# Reading a minibinder interface on a site-specific recombinase

The target is a site-specific recombinase from Flavobacteriales, possibly a single domain of it: MKNAILMCRVSSEEQAKGYSLNIQKEQLERHCLNNNINIVSCFKEDHSAKDFNRPEFEKFLKSMQRNNGKVDTLLVTSWDRFSRNLTDSLIMIRRLKKLGIEVHAIEQPIDLSIPESKAMLALYLAIPEIDNDRRIN

The starting binder is a 91-residue miniprotein: QLLFDFRRFPSRDGRIELVPISERRLGPGEYEQFYNLLYYNRDTGVIRRFLVRLLWQRNPDVTILNVQIRFLDEKTGRIREYRSRIPLPDQ

Here is the predicted structure of the unmutated complex.
Amino acid sequence: MKNAILMCRVSSEEQAKGYSLNIQKEQLERHCLNNNINIVSCFKEDHSAKDFNRPEFEKFLKSMQRNNGKVDTLLVTSWDRFSRNLTDSLIMIRRLKKLGIEVHAIEQPIDLSIPESKAMLALYLAIPEIDNDRRIN
Amino acid sequence: QLLFDFRRFPSRDGRIELVPISERRLGPGEYEQFYNLLYYNRDTGVIRRFLVRLLWQRNPDVTILNVQIRFLDEKTGRIREYRSRIPLPDQ
Repeated sequence: MKNAILMCRVSSEEQAKGYSLNIQKEQLERHCLNNNINIVSCFKEDHSAKDFNRPEFEKFLKSMQRNNGKVDTLLVTSWDRFSRNLTDSLIMIRRLKKLGIEVHAIEQPIDLSIPESKAMLALYLAIPEIDNDRRIN
Repeated sequence: QLLFDFRRFPSRDGRIELVPISERRLGPGEYEQFYNLLYYNRDTGVIRRFLVRLLWQRNPDVTILNVQIRFLDEKTGRIREYRSRIPLPDQ
């Protein structure tokens, strides 16, 4: 049985429109139930999606590892919930792999063991960022 | 000869759709792909269209992927461009 951490994020705009961390959490929980995956914990972040808060996430990971629980995977609904920055995403994916943790987006599956698949990751991350930049400020 | 088949990565709710336009070899180890990318913004209900160019440059030790995305900035009426360069180590 695989052990998973769930990761949920909303932007300020999504939060104002009634999108909630609970909707993402429910989708991820249903996925875990249907695939016999044990949920260890859920990391929630309700900041703007502009920056990944690496110090808070790393603090969370340290806490999980100290509890002697093996974590096999980190699950998000889509890649823009993990990060909006490709360089940051690749760095964090590499760090998680060193801890034995695979990252999966349940709506946007990518086999990251294939280097060319990073092209798809780049597209999944770039398009929402570009769309966000075009908002009237 | 396909280097990569992007049809295997649809979003569950159809937010992103990639429609192939063309593929061609530009030279030894150089390969170019064009796609129309349709993006469905679930918050606004608006469909946006992007022109995506992927340029692959294969060398013995590394492949360089250049991503170029062009779109109409509806506020200004101008075409804008996003670019990213991604080194992919070979396995």

The binder's strands lie across a helical stretch of the target running from Pro115 to Arg135. This surface has a largely hydrophobic middle (Ala119, Met120, Leu123, Tyr124, Ile127 and Ile130), with Glu116 at one end and Asp131 and Arg134 at the other. Binder loops reach the target's Tyr19 and Glu107.

All structures and binding effects here come from computation, not measurement. Each trial makes replacements in the binder and is compared with the parent sequence, the best design up to that point.

## Strand 3 and the target's helical face

Trial 1. Binder Val52, in strand 3, rests against target Leu123. What does V52A do?

Result: It is predicted to diminish binding greatly, and the variant has no reliable bound arrangement. Alanine lacks valine's two methyl branches, so it probably leaves a gap in the hydrophobic middle of the interface.

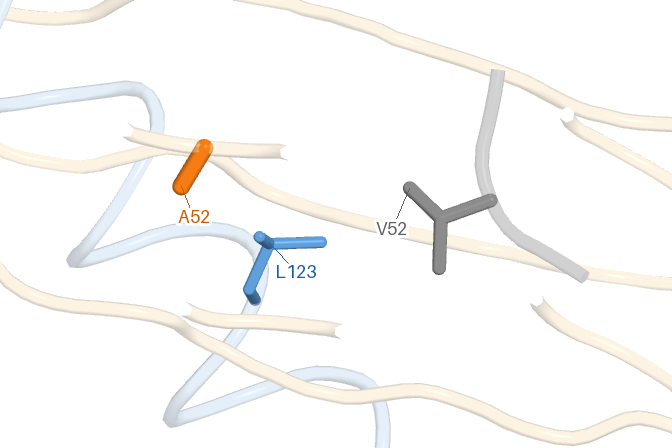
V52A near target Leu123, with the variant laid onto the parent's pose; in close-ups the old side chain is gray, the new one orange and the target's residues blue. Throughout, dashed lines are the polar contacts of just the one model drawn; the text follows the consensus of the predictions, so the two can differ.

Trial 2. Further along that strand, binder Trp56 lies against target Glu116. How does W56R fare?

Result: The replacement is predicted to be very harmful, and the binder cannot be placed with confidence. Although arginine could pair with glutamate, binder Arg58 already does so. The broad, rigid tryptophan ring may be worth more here than a second positive charge.

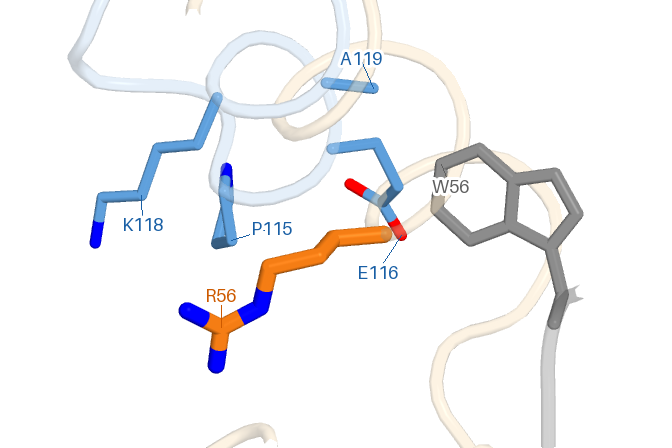
W56R, laid onto the parent's pose, with target Pro115, Glu116, Lys118 and Ala119.

## The binder's loops and neighboring strands

Trial 3. Binder Arg42 sits in a loop and has no consistent contact with the target. What follows from R42W?

Result: This is predicted to diminish binding. Tryptophan finds no consistent partner either, while binder Tyr39 loses its packing against target Asp131 and binder Leu88 loses target Pro115. The contacts at position 42 do not explain the effect.

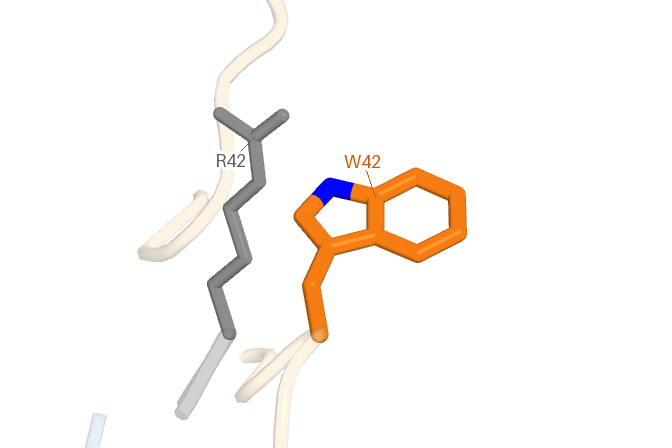
R42W, with the old binder laid onto the new pose and no target residue close enough to draw.

Trial 4. Binder Leu3 has no regular target partner. Loop residue Asp43 touches and hydrogen-bonds to target Tyr19, near the like-charged Glu14, and Phe50 in strand 3 covers target Ile127 and Ile130. What is the effect of L3P + D43N + F50Y?

Result: The combination is predicted to boost binding greatly and becomes the parent sequence. Tyr50 keeps both isoleucine contacts, reaches target Asp131 and Arg134, and hydrogen-bonds to Asp131. Asn43 rests against target Lys17, and Pro3 grazes Glu116. Elsewhere, binder Arg15 gains a hydrogen bond to target Ser78, and the backbone of binder Arg42 gains one to Tyr19.

Tyrosine plausibly suits the boundary between hydrophobic and charged surface, and asparagine may relieve repulsion from Glu14. Because the replacements come together, none can be given the credit alone.

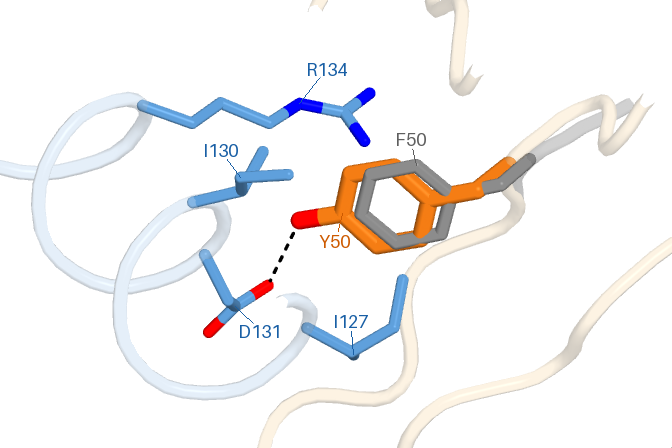
F50Y with target Ile127, Ile130, Asp131 and Arg134.

## The hydrophobic middle and its charged border

Trial 5. Binder Val52 still meets target Leu123. What happens with V52I?

Result: Isoleucine is predicted to be harmless, with no clear gain, so the parent sequence stays. It keeps the Leu123 contact, suggesting that either branched hydrophobic side chain fills this space adequately.

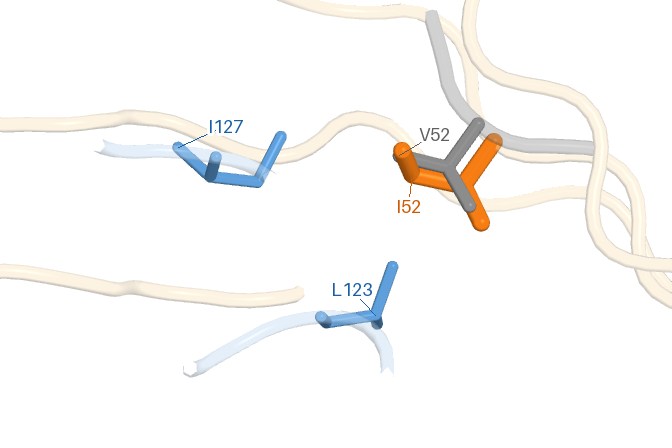
V52I with target Leu123 and Ile127.

Trial 6. Binder Arg8, in a loop, brushes target Ile114. Tyr39 in strand 2 lies over target Ile127, Pro128 and Asp131, and Leu65 in strand 4 meets Ala119. How does R8Y + Y39I + L65R compare?

Result: Binding is predicted to diminish sharply, and the binder adopts a different pose. Tyr8 and Arg65 have no lasting target contacts, and Ile39 only skims Ala119. Losing a broad ring or putting charge beside a hydrophobic patch could each upset the fit, but their effects cannot be separated.

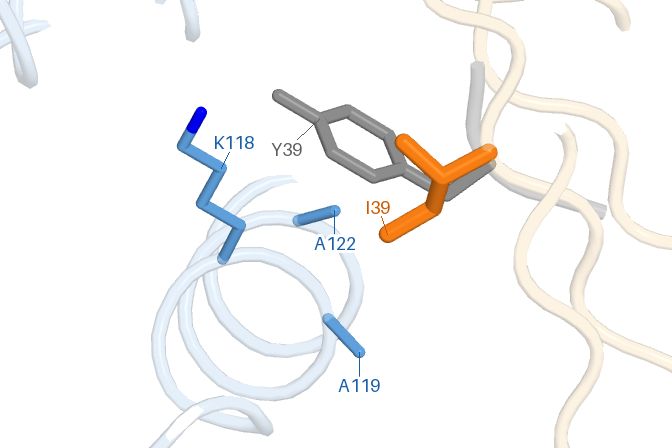
Y39I, with the old binder laid onto the new pose, near target Lys118, Ala119 and Ala122.

Trial 7. Binder Leu37, in strand 2, contacts target Leu123 and Ile127. In strand 3, Arg48 forms a salt bridge with target Asp131 and lies against Arg134, to which Arg49 hydrogen-bonds through its backbone. What does L37Y + R48W + R49Y do?

Result: The set is predicted to be very harmful, leaving the pose uncertain. Tryptophan cannot keep the salt bridge, and tyrosine may crowd the space that Leu37 fills. Any of the three could contribute.

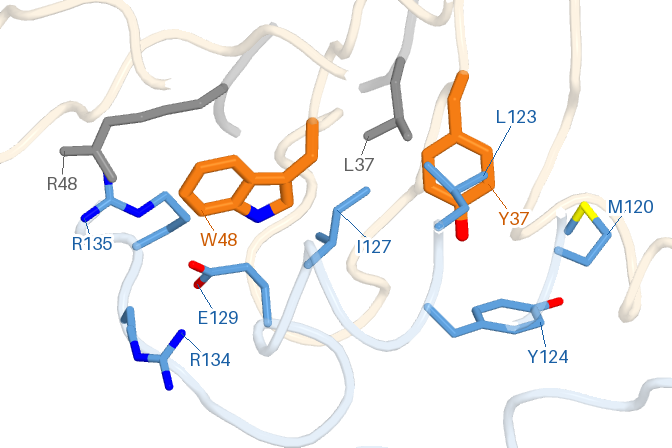
R48W + L37Y, with target residues including Leu123, Ile127, Arg134 and Arg135.

Trial 8. Binder Ser11, in a loop, lightly touches target Tyr124. Tyr50 spans target Ile127, Ile130, Asp131 and Arg134, while Phe71 in strand 4 covers Ile130 and Arg134. What comes of S11M + Y50E + F71E?

Result: These replacements are predicted to diminish binding severely, and no dependable complex emerges. A likely cause is the exchange of two aromatic rings for negative charges beside hydrophobic Ile130 and acidic Asp131, though the share of each replacement is unknown.

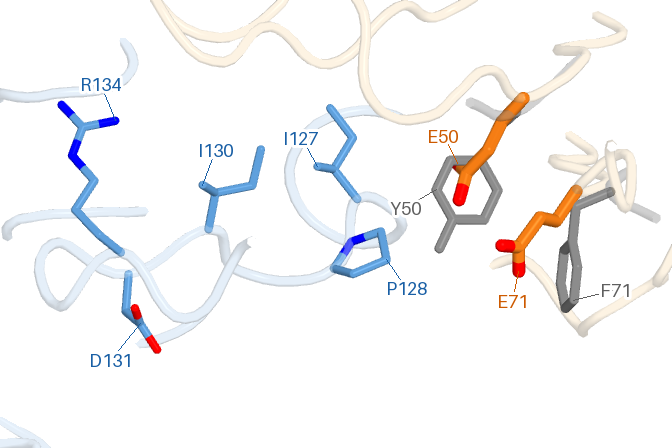
Y50E + F71E with target Ile127, Pro128, Ile130, Asp131 and Arg134.

Trial 9. The parent sequence now carries Pro3, Asn43 and Tyr50, with Val52 against target Leu123. What does V52A do in this setting?

Result: Once more it is predicted to be very harmful, with no trustworthy placement of the binder. Alanine fares poorly in both backgrounds while isoleucine is tolerated, which suggests that position 52 needs enough hydrophobic bulk to meet Leu123.

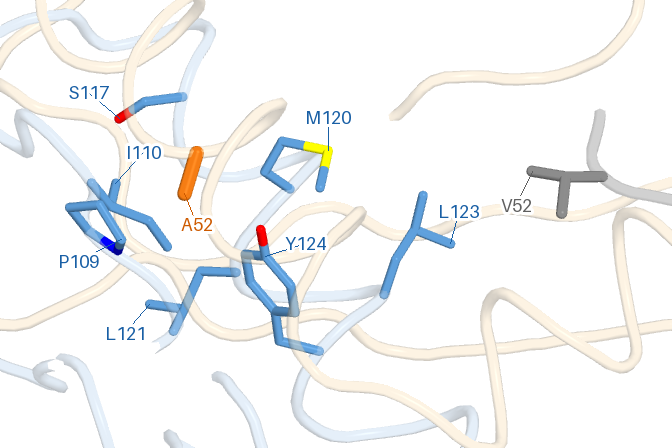
V52A, laid onto the parent's pose, with target residues including Met120, Leu123 and Tyr124.

## Strands 4 and 5 and the Glu107 loop

Trial 10. Binder Tyr82, in strand 5, leans on target Ile130. How does Y82L fare?

Result: Leucine is predicted to diminish binding, although it still touches Ile130. Binder Asn43 and Tyr50 gain hydrogen bonds to target Tyr19 and Arg134, respectively, while binder Arg49 loses its backbone bond to Arg134. The larger tyrosine may cover this edge of the site better.

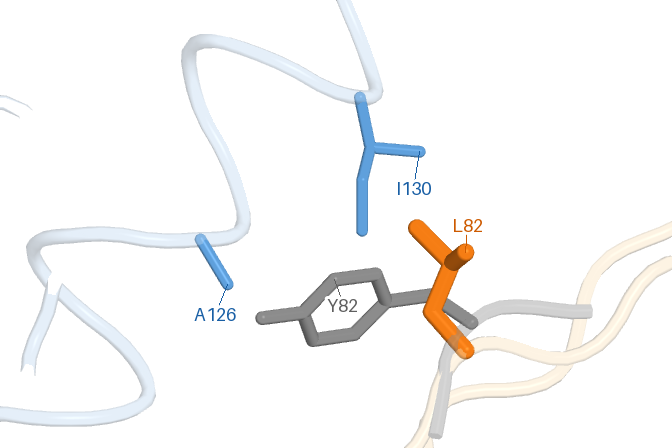
Y82L with target Ala126 and Ile130.

Trial 11. Binder Leu72, in strand 4, makes only glancing contact with target Arg134. What is the effect of L72Q?

Result: The replacement is predicted to be harmful. Gln72 gains a backbone hydrogen bond to Arg134, binder Lys75 moves its hydrogen bond from the backbone of target Arg135 to that of Asn137, and binder Phe4 loses target Met120. These shifts offer no clear explanation, but show that a new hydrogen bond need not mean a better design.

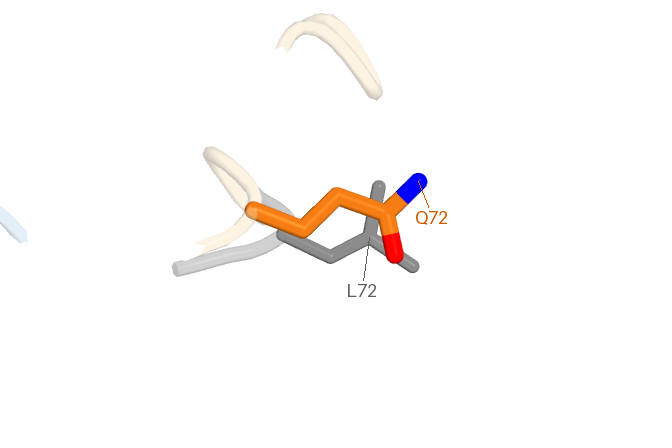
L72Q, with no target residue close enough to draw.

Trial 12. Binder Asp13, in a loop, touches target Glu107 despite their like charges. Arg49 bonds through its backbone to target Arg134, and Tyr82 meets Ile130. What follows from D13V + R49K + Y82V?

Result: Together they are predicted to diminish binding greatly. Val13 and Lys49 retain only faint contact with their partners, while Val82 still reaches Ile130. Binder Tyr50 gains a hydrogen bond to Arg134 but stops packing against Asp131. Shrinking residue 82 may contribute, as Y82L suggests, and removing a like-charge pair is evidently not enough to offset the losses.

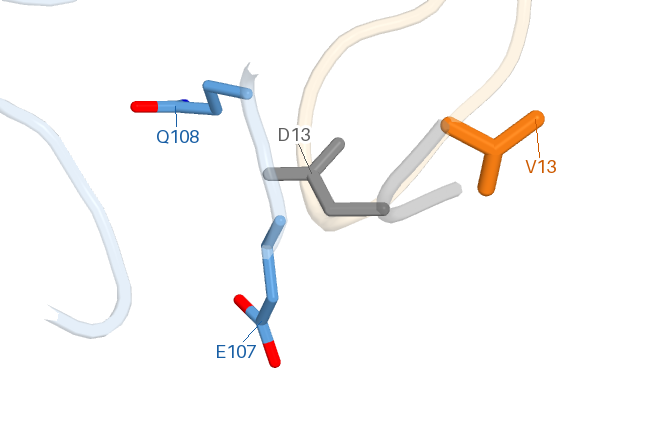
D13V with target Glu107 and Gln108.

Trial 13. Binder Arg12, in a loop, rests on target Pro109. Phe71 covers target Ile130 and Arg134, and Leu88 in strand 5 meets Lys118. How does R12K + F71D + L88Q compare?

Result: The trio is predicted to be highly harmful, and the bound position becomes uncertain. As in trial 8, an acid takes the place of Phe71, probably a poor match for Ile130. Neither trial isolates that replacement, however.

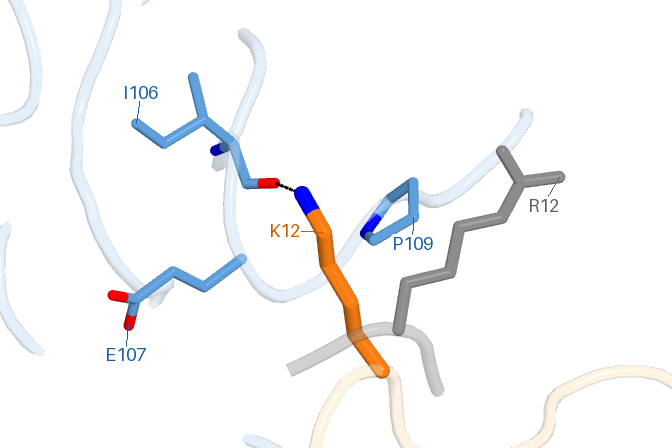
R12K with target Ile106, Glu107 and Pro109.

## Around Tyr124, Leu123 and Ile127

Trial 14. Binder loop residue Pro10 just reaches target Tyr124, Asp13 touches Glu107, and Leu37 contacts Leu123 and Ile127. What does P10A + D13Y + L37I do?

Result: This combination is predicted to diminish binding. Ile37 keeps both partners, but Ala10 and Tyr13 have no stable target contact. Binder Phe4 and Phe9 lose target Met120, and binder Arg12 loses Pro109, hinting that the loop sits less well.

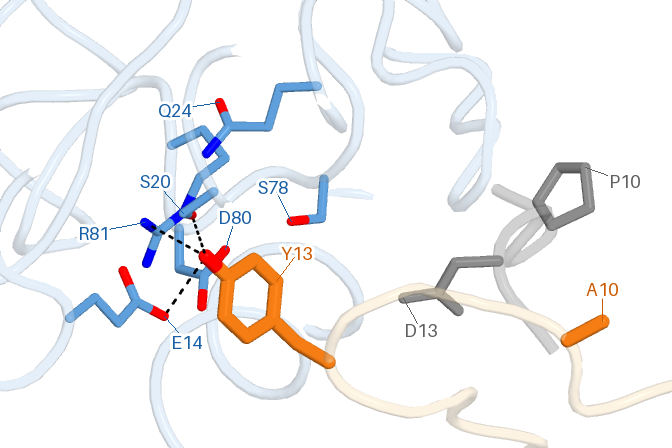
D13Y + P10A, with the old binder laid onto the new pose, near target residues including Glu14, Ser78, Asp80 and Arg81.

Trial 15. Binder Tyr50 lies across target Ile127, Ile130, Asp131 and Arg134, hydrogen-bonding to Asp131. What happens with Y50N?

Result: Asparagine is predicted to be very harmful. The pose shifts, Asn50 keeps only Ile130, and binder Leu37 loses target Leu123. This single replacement suggests that hydrogen-bonding ability is insufficient here without a large ring to span the surface.

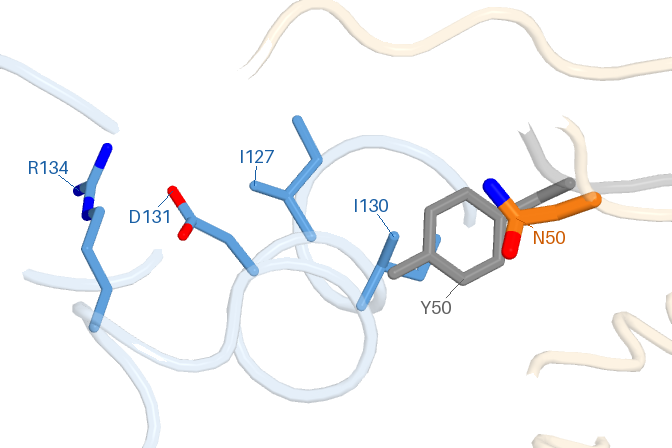
Y50N with target Ile127, Ile130, Asp131 and Arg134.

Trial 16. Binder Pro10 has only its light contact with target Tyr124. What is the effect of P10S?

Result: Serine is predicted to be helpful, and this variant becomes the parent sequence. Ser10 has no persistent target contact, so direct interactions do not explain the gain. A freer, more polar loop residue might help its neighbors settle. Alanine here was tried only alongside other replacements, so it offers no clean comparison.

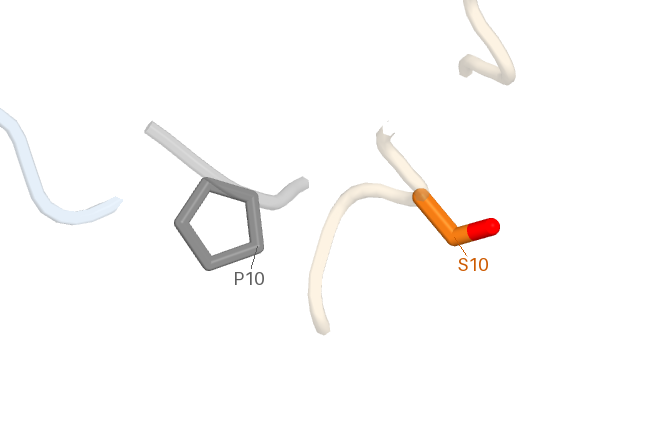
P10S, with the old binder laid onto the new pose and no target residue close enough to draw.

Trial 17. Binder Leu54, in strand 3, grazes target Ala119. How does L54Y fare?

Result: Tyrosine is predicted to diminish binding greatly. It contacts target Ala119 and Leu123 and hydrogen-bonds to the Ala119 backbone, but the pose shifts. Binder Phe4 loses Ala119 and Met120, and binder Arg12 loses its bond to the backbone of target Ile106. The larger ring probably makes its contacts at the expense of the wider fit.

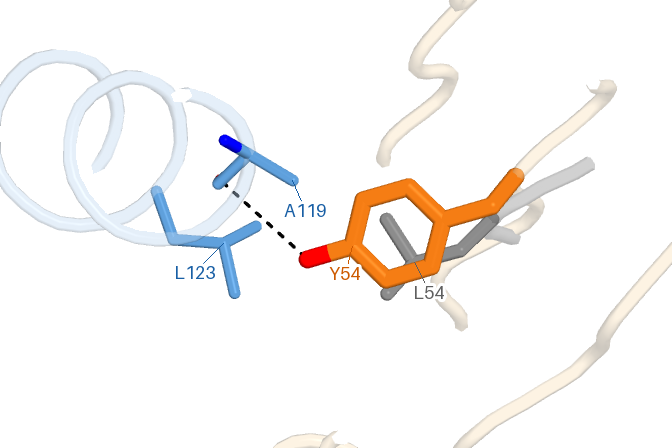
L54Y with target Ala119 and Leu123.

## What this target wants from a binder

The best design comes from trial 16 and carries L3P + P10S + D43N + F50Y. It has a confidently modelled interface and is predicted to bind far better than the starting binder.

Its sequence is: QLPFDFRRFSSRDGRIELVPISERRLGPGEYEQFYNLLYYNRNTGVIRRYLVRLLWQRNPDVTILNVQIRFLDEKTGRIREYRSRIPLPDQ

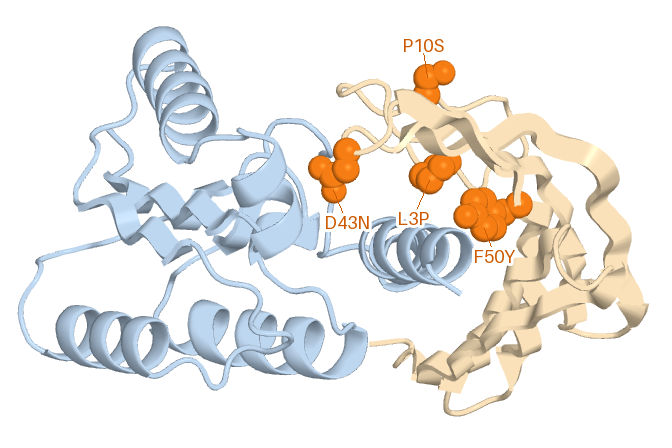
The whole final complex, with the target pale blue, the binder pale orange and the side chains that differ from the start as orange spheres.

The predictions favor a well-fitted hydrophobic center over target Leu123, Ile127 and Ile130. Single replacements support valine or isoleucine at binder position 52, leucine over tyrosine at 54, and large aromatic side chains at 50, 56 and 82. Tyr50 seems especially well suited, covering both isoleucines while bonding to target Asp131. Binder Leu37, Tyr39, Leu65 and Phe71 also line the interface, though they were changed only in combinations, and Ile69 contacts the center but is untested.

Around that center, the modelled complex pairs binder Arg48 with target Asp131 and binder Arg58 with target Glu116. The favored loops carry Ser10 and a neutral Asn43, the latter supported only as part of a group. Arg42 and Leu72 are worth keeping despite their modest side-chain contacts.

The predictions argue against shrinking residue 52, adding a ring at 54, or trading the interface's aromatic side chains for smaller or charged ones. An extra hydrogen bond appears to be worth little if it costs the surrounding fit.